User: What surface of the target, a bacterial DUF2442 domain-containing protein, does this nanobody cover?

Target: MVKITHLEVLEPFQLHLVFDDGVEKIIDGTQFIGEDSFTKPLADPLYFKQVQIYKNGRGIYWSNDYDICPDNLRYYIHAIETRSLQTTQVA

Starting nanobody: QVQLQESGGGLVQAGGSLRLSCAASGNTSSIGYMGWYRQAPGKEREFVAGILGSITSYADSVKGRFTISRDNAKNTVYLQMNSLKPEDTAVYYCAAYLTSTAGFYWGQGTQVTVSS

Reply: It covers a mixed patch of loops, strands and helices. Binder Y33 and F47 lie against target P45, while CDR2 reaches target I33, K40, A43 and D44. In CDR3, Y97 hydrogen-bonds to target D28, and F104 rests on target E11 and P12. Numbering is sequential along each chain, not by an antibody scheme. All structures and binding effects here come from computation rather than measurement.

User: What does I55E do in the binder's CDR2?

Reply: It gives a poorer predicted binder. Isoleucine sits against target K40 and A43, and with glutamate no reliable complex emerges. A charge probably substitutes badly for that nonpolar contact, even beside a lysine.

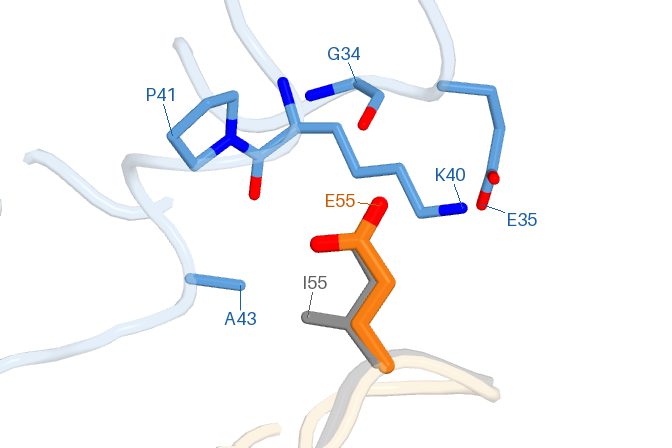
I55E overlaid on the earlier complex near target K40 and A43, with the old side chain gray, the new one orange and target residues blue. Only one of the repeated predictions is pictured each time, with dashes for its possible hydrogen bonds; the text follows the consensus of the predictions, so the two can differ.

User: And S54Y, I55Y, Y97H and T99H together?

Reply: Predicted affinity is lower than at the start, and the binder's placement is uncertain. Positions 54 and 99 only graze the target, so replacing the better-engaged I55 and Y97 may matter more, though no mutation is isolated.

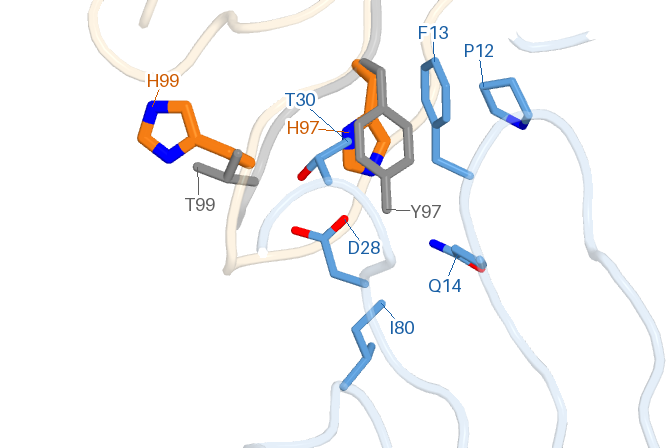
Y97H and T99H overlaid on the earlier complex near target Q14, D28 and T30.

User: What about G53R, S54T, S100G and T101S?

Reply: This mutant is a far better predicted binder and becomes the best design so far. Where glycine made no lasting contact, R53 hydrogen-bonds to the backbone of target T30 and I33, as arginine's long, donor-rich side chain is suited to do. The other three touch the target only lightly, and binder S57 loses its bond to target D44. The arginine plausibly helps, but the credit belongs to the group.

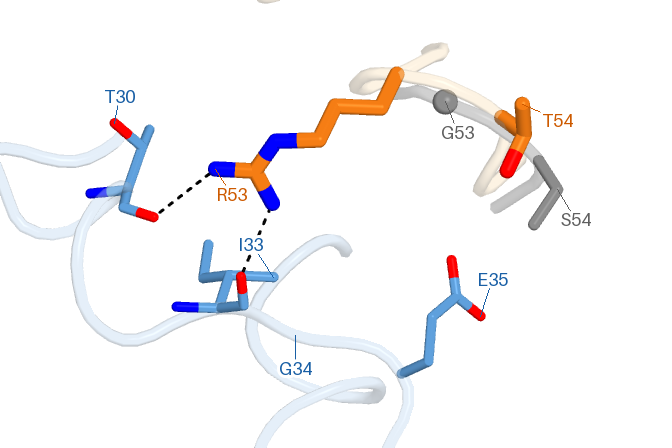
G53R and S54T beside target T30, I33 and E35.

User: How does Y33W in CDR1 fare on that design?

Reply: Predicted affinity drops. Tyrosine covers target P12, F13 and P45, whereas tryptophan keeps only F13 and P45, and the binder sits differently. The larger ring may not fit in this setting.

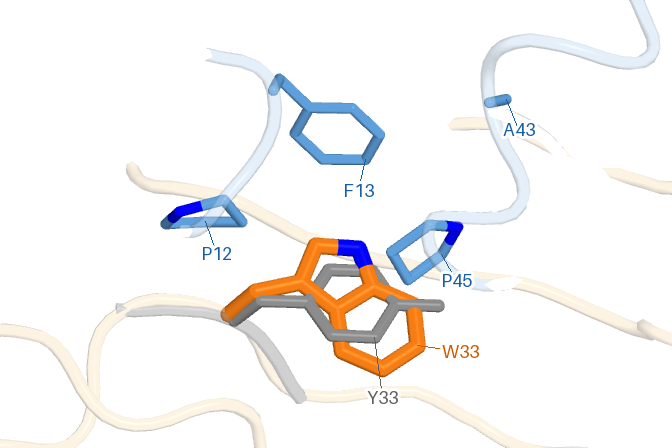
Y33W near target P12, F13 and P45, with the old binder overlaid on the new complex.

User: And A102I in CDR3?

Reply: It is a poorer predicted binder than the best design so far. Both side chains lean on target I80. Hydrogen bonds to target Q14, E35 and A43 appear elsewhere, while binder Y33 leaves target P12. These contacts do not clearly explain the decline.

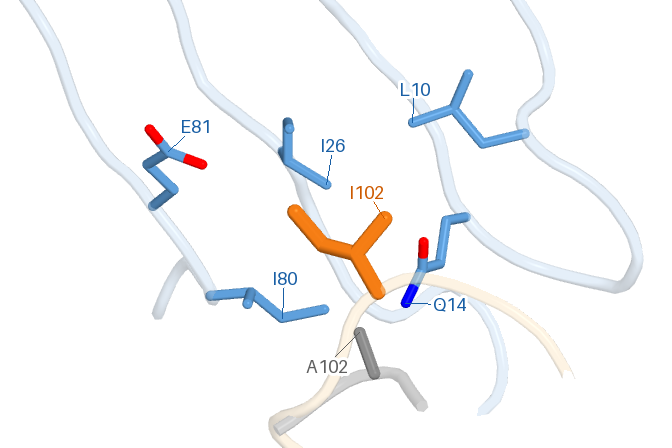
A102I near target L10 and I80, with the old binder overlaid on the new complex.

User: What happens with Y33L, R53Y, G100I and S101T?

Reply: Predicted affinity falls sharply, and no dependable binding arrangement is found. The mutant gives up the ring over target P12, F13 and P45, along with the arginine that bonds to the target backbone. Either loss could contribute.

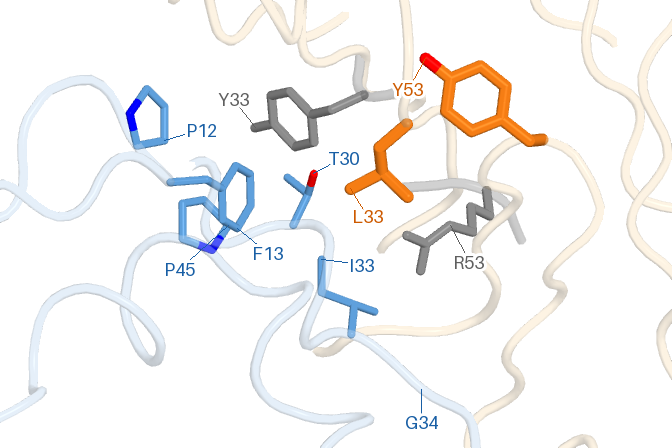
Y33L and R53Y near target F13, T30, I33 and P45.

User: How about Y33F, R53L, Y97D and A102I?

Reply: The result is a much poorer predicted binder, with no trustworthy placement. Phenylalanine keeps a ring at 33, but leucine's side chain cannot make R53's hydrogen bonds, and aspartate puts a negative charge where Y97 bonded to acidic target D28. Their separate effects are unresolved.

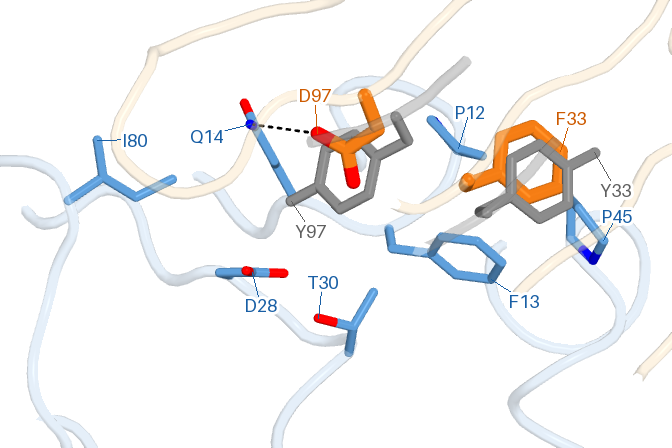
Y97D and Y33F near target P12, F13, D28 and P45.

User: And Y33D, R53L and A102L?

Reply: Predicted affinity is far lower, and the complex is uncertain. Aspartate seems ill suited to the nonpolar patch at target F13 and P45, but the arginine and the alanine beside target I80 change too.

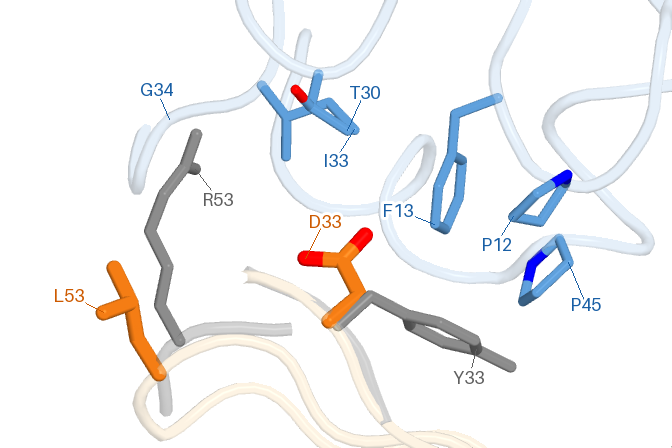
Y33D and R53L overlaid on the earlier complex near target F13, T30, I33 and P45.

User: What do L52R, Y97N and F104L do?

Reply: They make a far poorer predicted binder that cannot be placed reliably. L52 had nestled against target T30, I33 and A43, and the Y97 and F104 rings had both met target P12. Losing so much nonpolar contact at once is a likely cause.

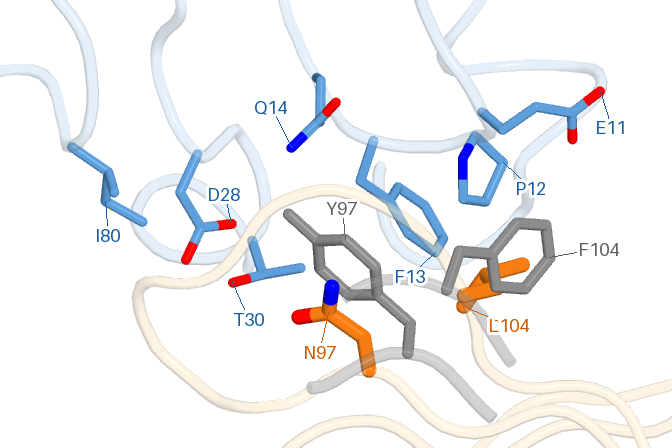
Y97N and F104L near target E11, P12, F13 and D28.

User: What about Y33W, S57V and A102I together?

Reply: Predicted affinity is higher, making this the best design so far. W33 lies on target F13 and P45 and hydrogen-bonds to the backbone of target A43. V57 extends serine's contact with target D44 to K40 and A43, and position 102 moves from target I80 to L10. Binder T54 gains a bond to target E35, while R53 loses its bond to target T30. Since Y33W and A102I each fared worse alone, the gain apparently depends on valine or on the combination.

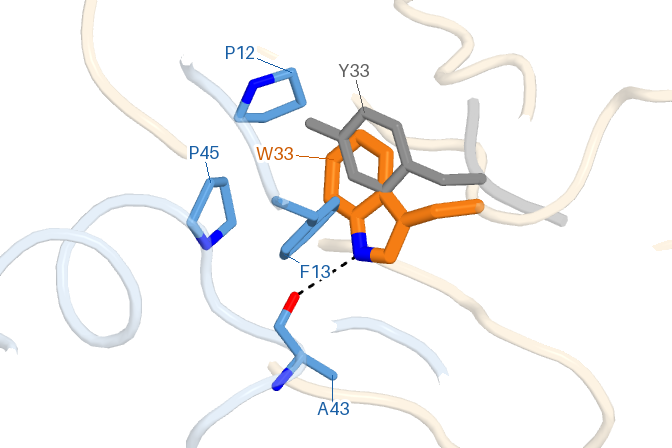
Y33W beside target F13, A43 and P45.

User: From there, how do Y97H, S101H and G103K fare?

Reply: The mutant is a much poorer predicted binder, with no convincing complex. Y97 and the backbone of S101 had bonded to target Q14, and G103 had paired backbone to backbone with target E11. Larger side chains at 101 and 103 may disturb this close approach, though losing tyrosine could suffice.

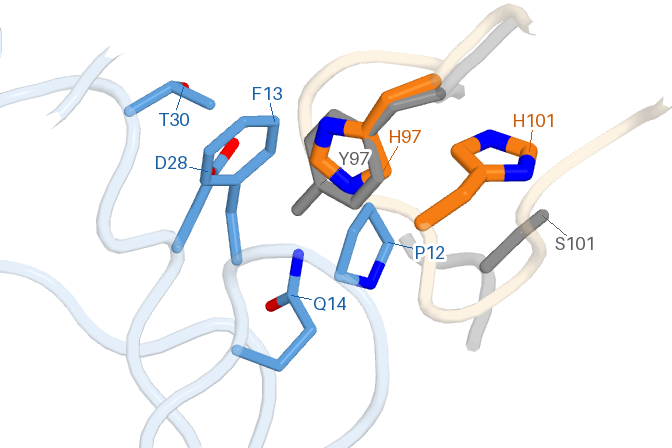
Y97H and S101H near target P12, Q14 and D28.

User: And I55T alone?

Reply: Predicted affinity is far lower. Isoleucine spans target I33, G34, E35 and K40. Threonine still touches I33 and K40, and hydrogen-bonds to E35 and the G34 backbone. Those bonds apparently cannot replace isoleucine's nonpolar bulk, perhaps because polar groups must shed water to form them.

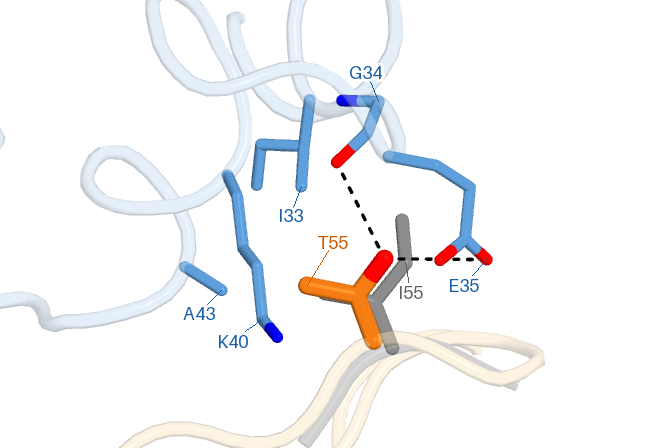
I55T among target I33, G34, E35 and K40.

User: What about W33Y, V57S, G100S and S101T?

Reply: This is a poorer predicted binder. Y33 touches target P12 and F13 but lacks tryptophan's P45 contact and A43 bond. S57 bonds to target A43 instead, while giving up K40. Contacts at 100 and 101 change little, and binder I55 slips off target I33 and G34. The result is consistent with W33 and V57 working together, without proving it.

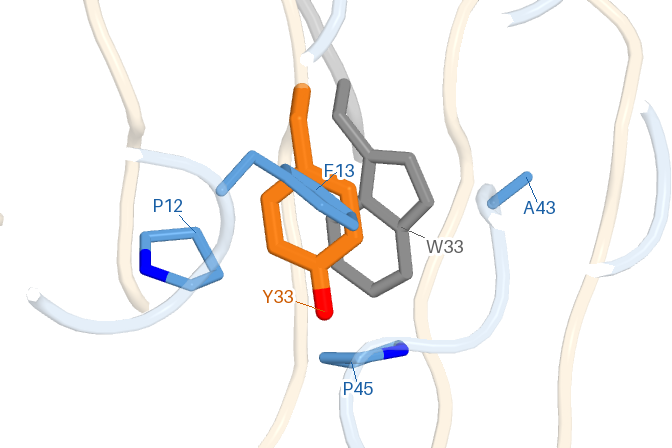
W33Y near target P12, F13, A43 and P45.

User: What does Y97D do by itself?

Reply: It lowers predicted affinity greatly. Tyrosine stretches across target P12, F13, Q14, D28 and T30, bonding to Q14 and D28. Aspartate keeps P12, F13 and the Q14 bond, but brings its negative charge close to D28. The backbone bonds from binder S101 and G103 also vanish. Repulsion and the missing ring probably both count.

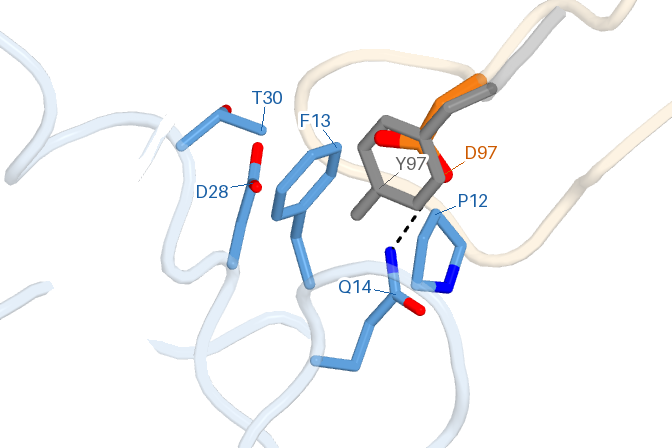
Y97D near target F13, Q14 and D28.

User: And Y97F?

Reply: It is a far poorer predicted binder, with no reliable placement. Only the hydroxyl is removed, which suggests that a ring is not enough and that tyrosine's hydrogen bonding near target Q14 and D28 matters.

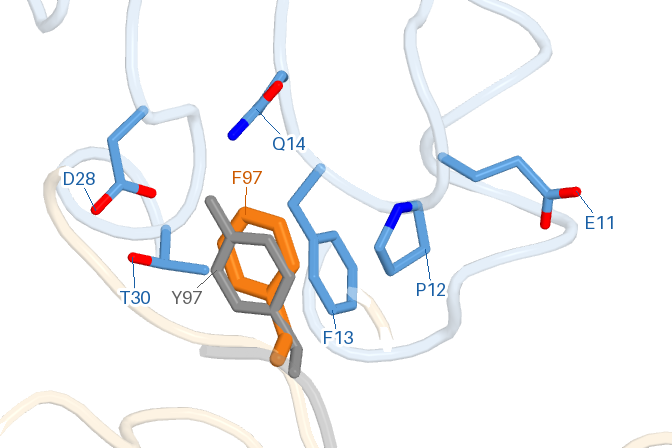
Y97F near target P12, Q14 and D28.

User: How does V57L fare?

Reply: Predicted affinity is much lower. Leucine keeps valine's contacts with target A43 and D44 but loses K40. That small change hardly explains so large a drop, though the compact valine may simply fit better.

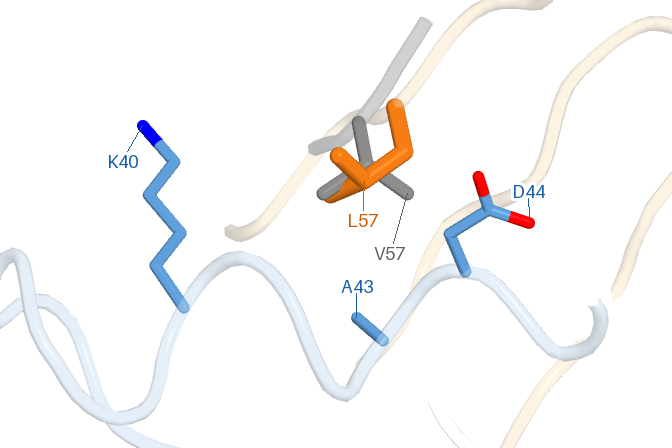
V57L beside target K40, A43 and D44.

User: What about I55A?

Reply: This mutant is a much poorer predicted binder, and its position on the target is uncertain. A methyl group probably cannot cover target I33, G34, E35 and K40. With the glutamate and threonine results, this suggests that position 55 needs both size and nonpolar character.

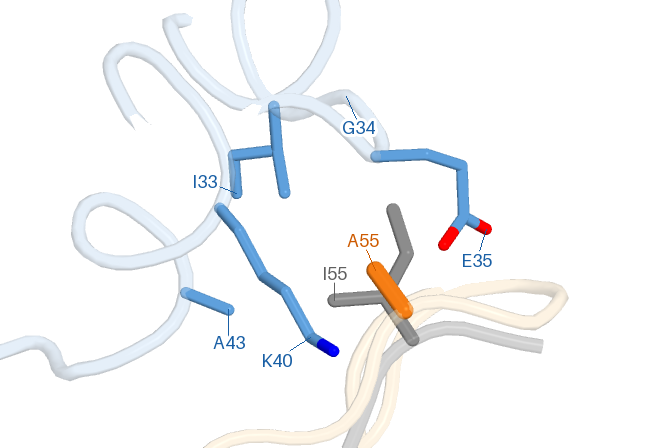
I55A near target I33, G34, E35 and K40.

User: And G32A in CDR1?

Reply: It is a better predicted binder and is kept. Glycine has no lasting target contact, and alanine only brushes target T30, which explains little. Alanine may steady the loop next to binder W33 by restricting its backbone.

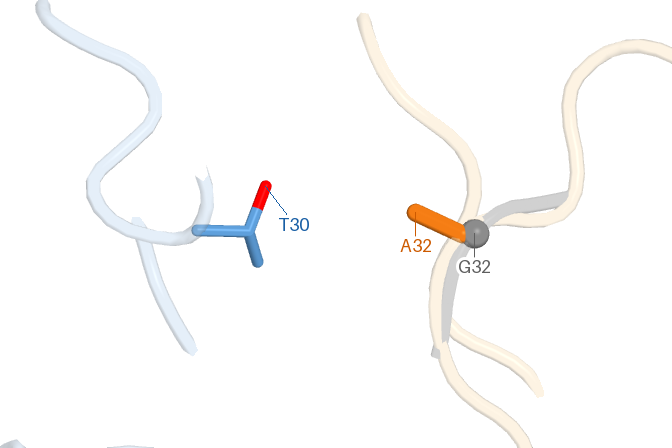
G32A beside target T30.

User: Which design is best overall?

Reply: The G32A mutant, which also carries Y33W, G53R, S54T, S57V, S100G, T101S and A102I. Its predicted affinity is far higher than the starting nanobody's, and its interface is modelled with confidence.

Final nanobody: QVQLQESGGGLVQAGGSLRLSCAASGNTSSIAWMGWYRQAPGKEREFVAGILRTITVYADSVKGRFTISRDNAKNTVYLQMNSLKPEDTAVYYCAAYLTGSIGFYWGQGTQVTVSS

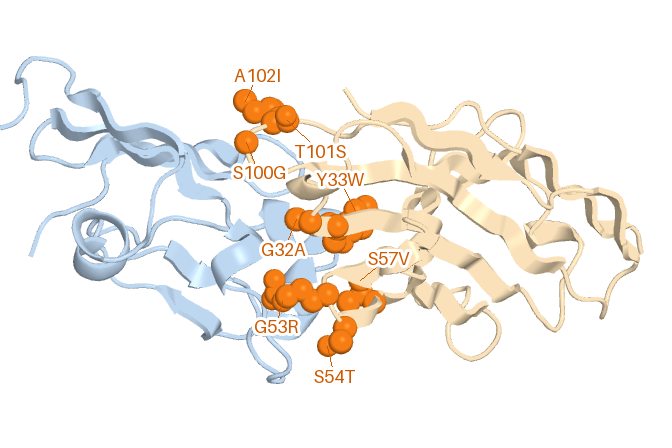
The final complex, with the target pale blue, the binder pale orange and side chains that differ from the start as orange spheres.

User: So what does this target want from a binder?

Reply: The predictions favor tyrosine at binder 97, with its ring over target P12 and F13 and its hydroxyl available to Q14 and D28. They also favor isoleucine at 55, against target I33 to E35 and K40, and compact valine at 57, against target A43 and D44. Single mutations support all three, and alanine at 32 as well.

Binder R53 and T54, which bond to the target I33 backbone and to E35, are favored as part of a group. W33 on target F13 and P45, and I102 on target L10, appear only in an improvement shared with V57. Binder F47, L52 and F104 add nonpolar contact, and S101 and G103 add backbone bonds, though none is tested alone.

The predictions argue against small, polar or charged replacements at 55, leucine at 57, and either losing the hydroxyl at 97 or placing an acid there beside target D28.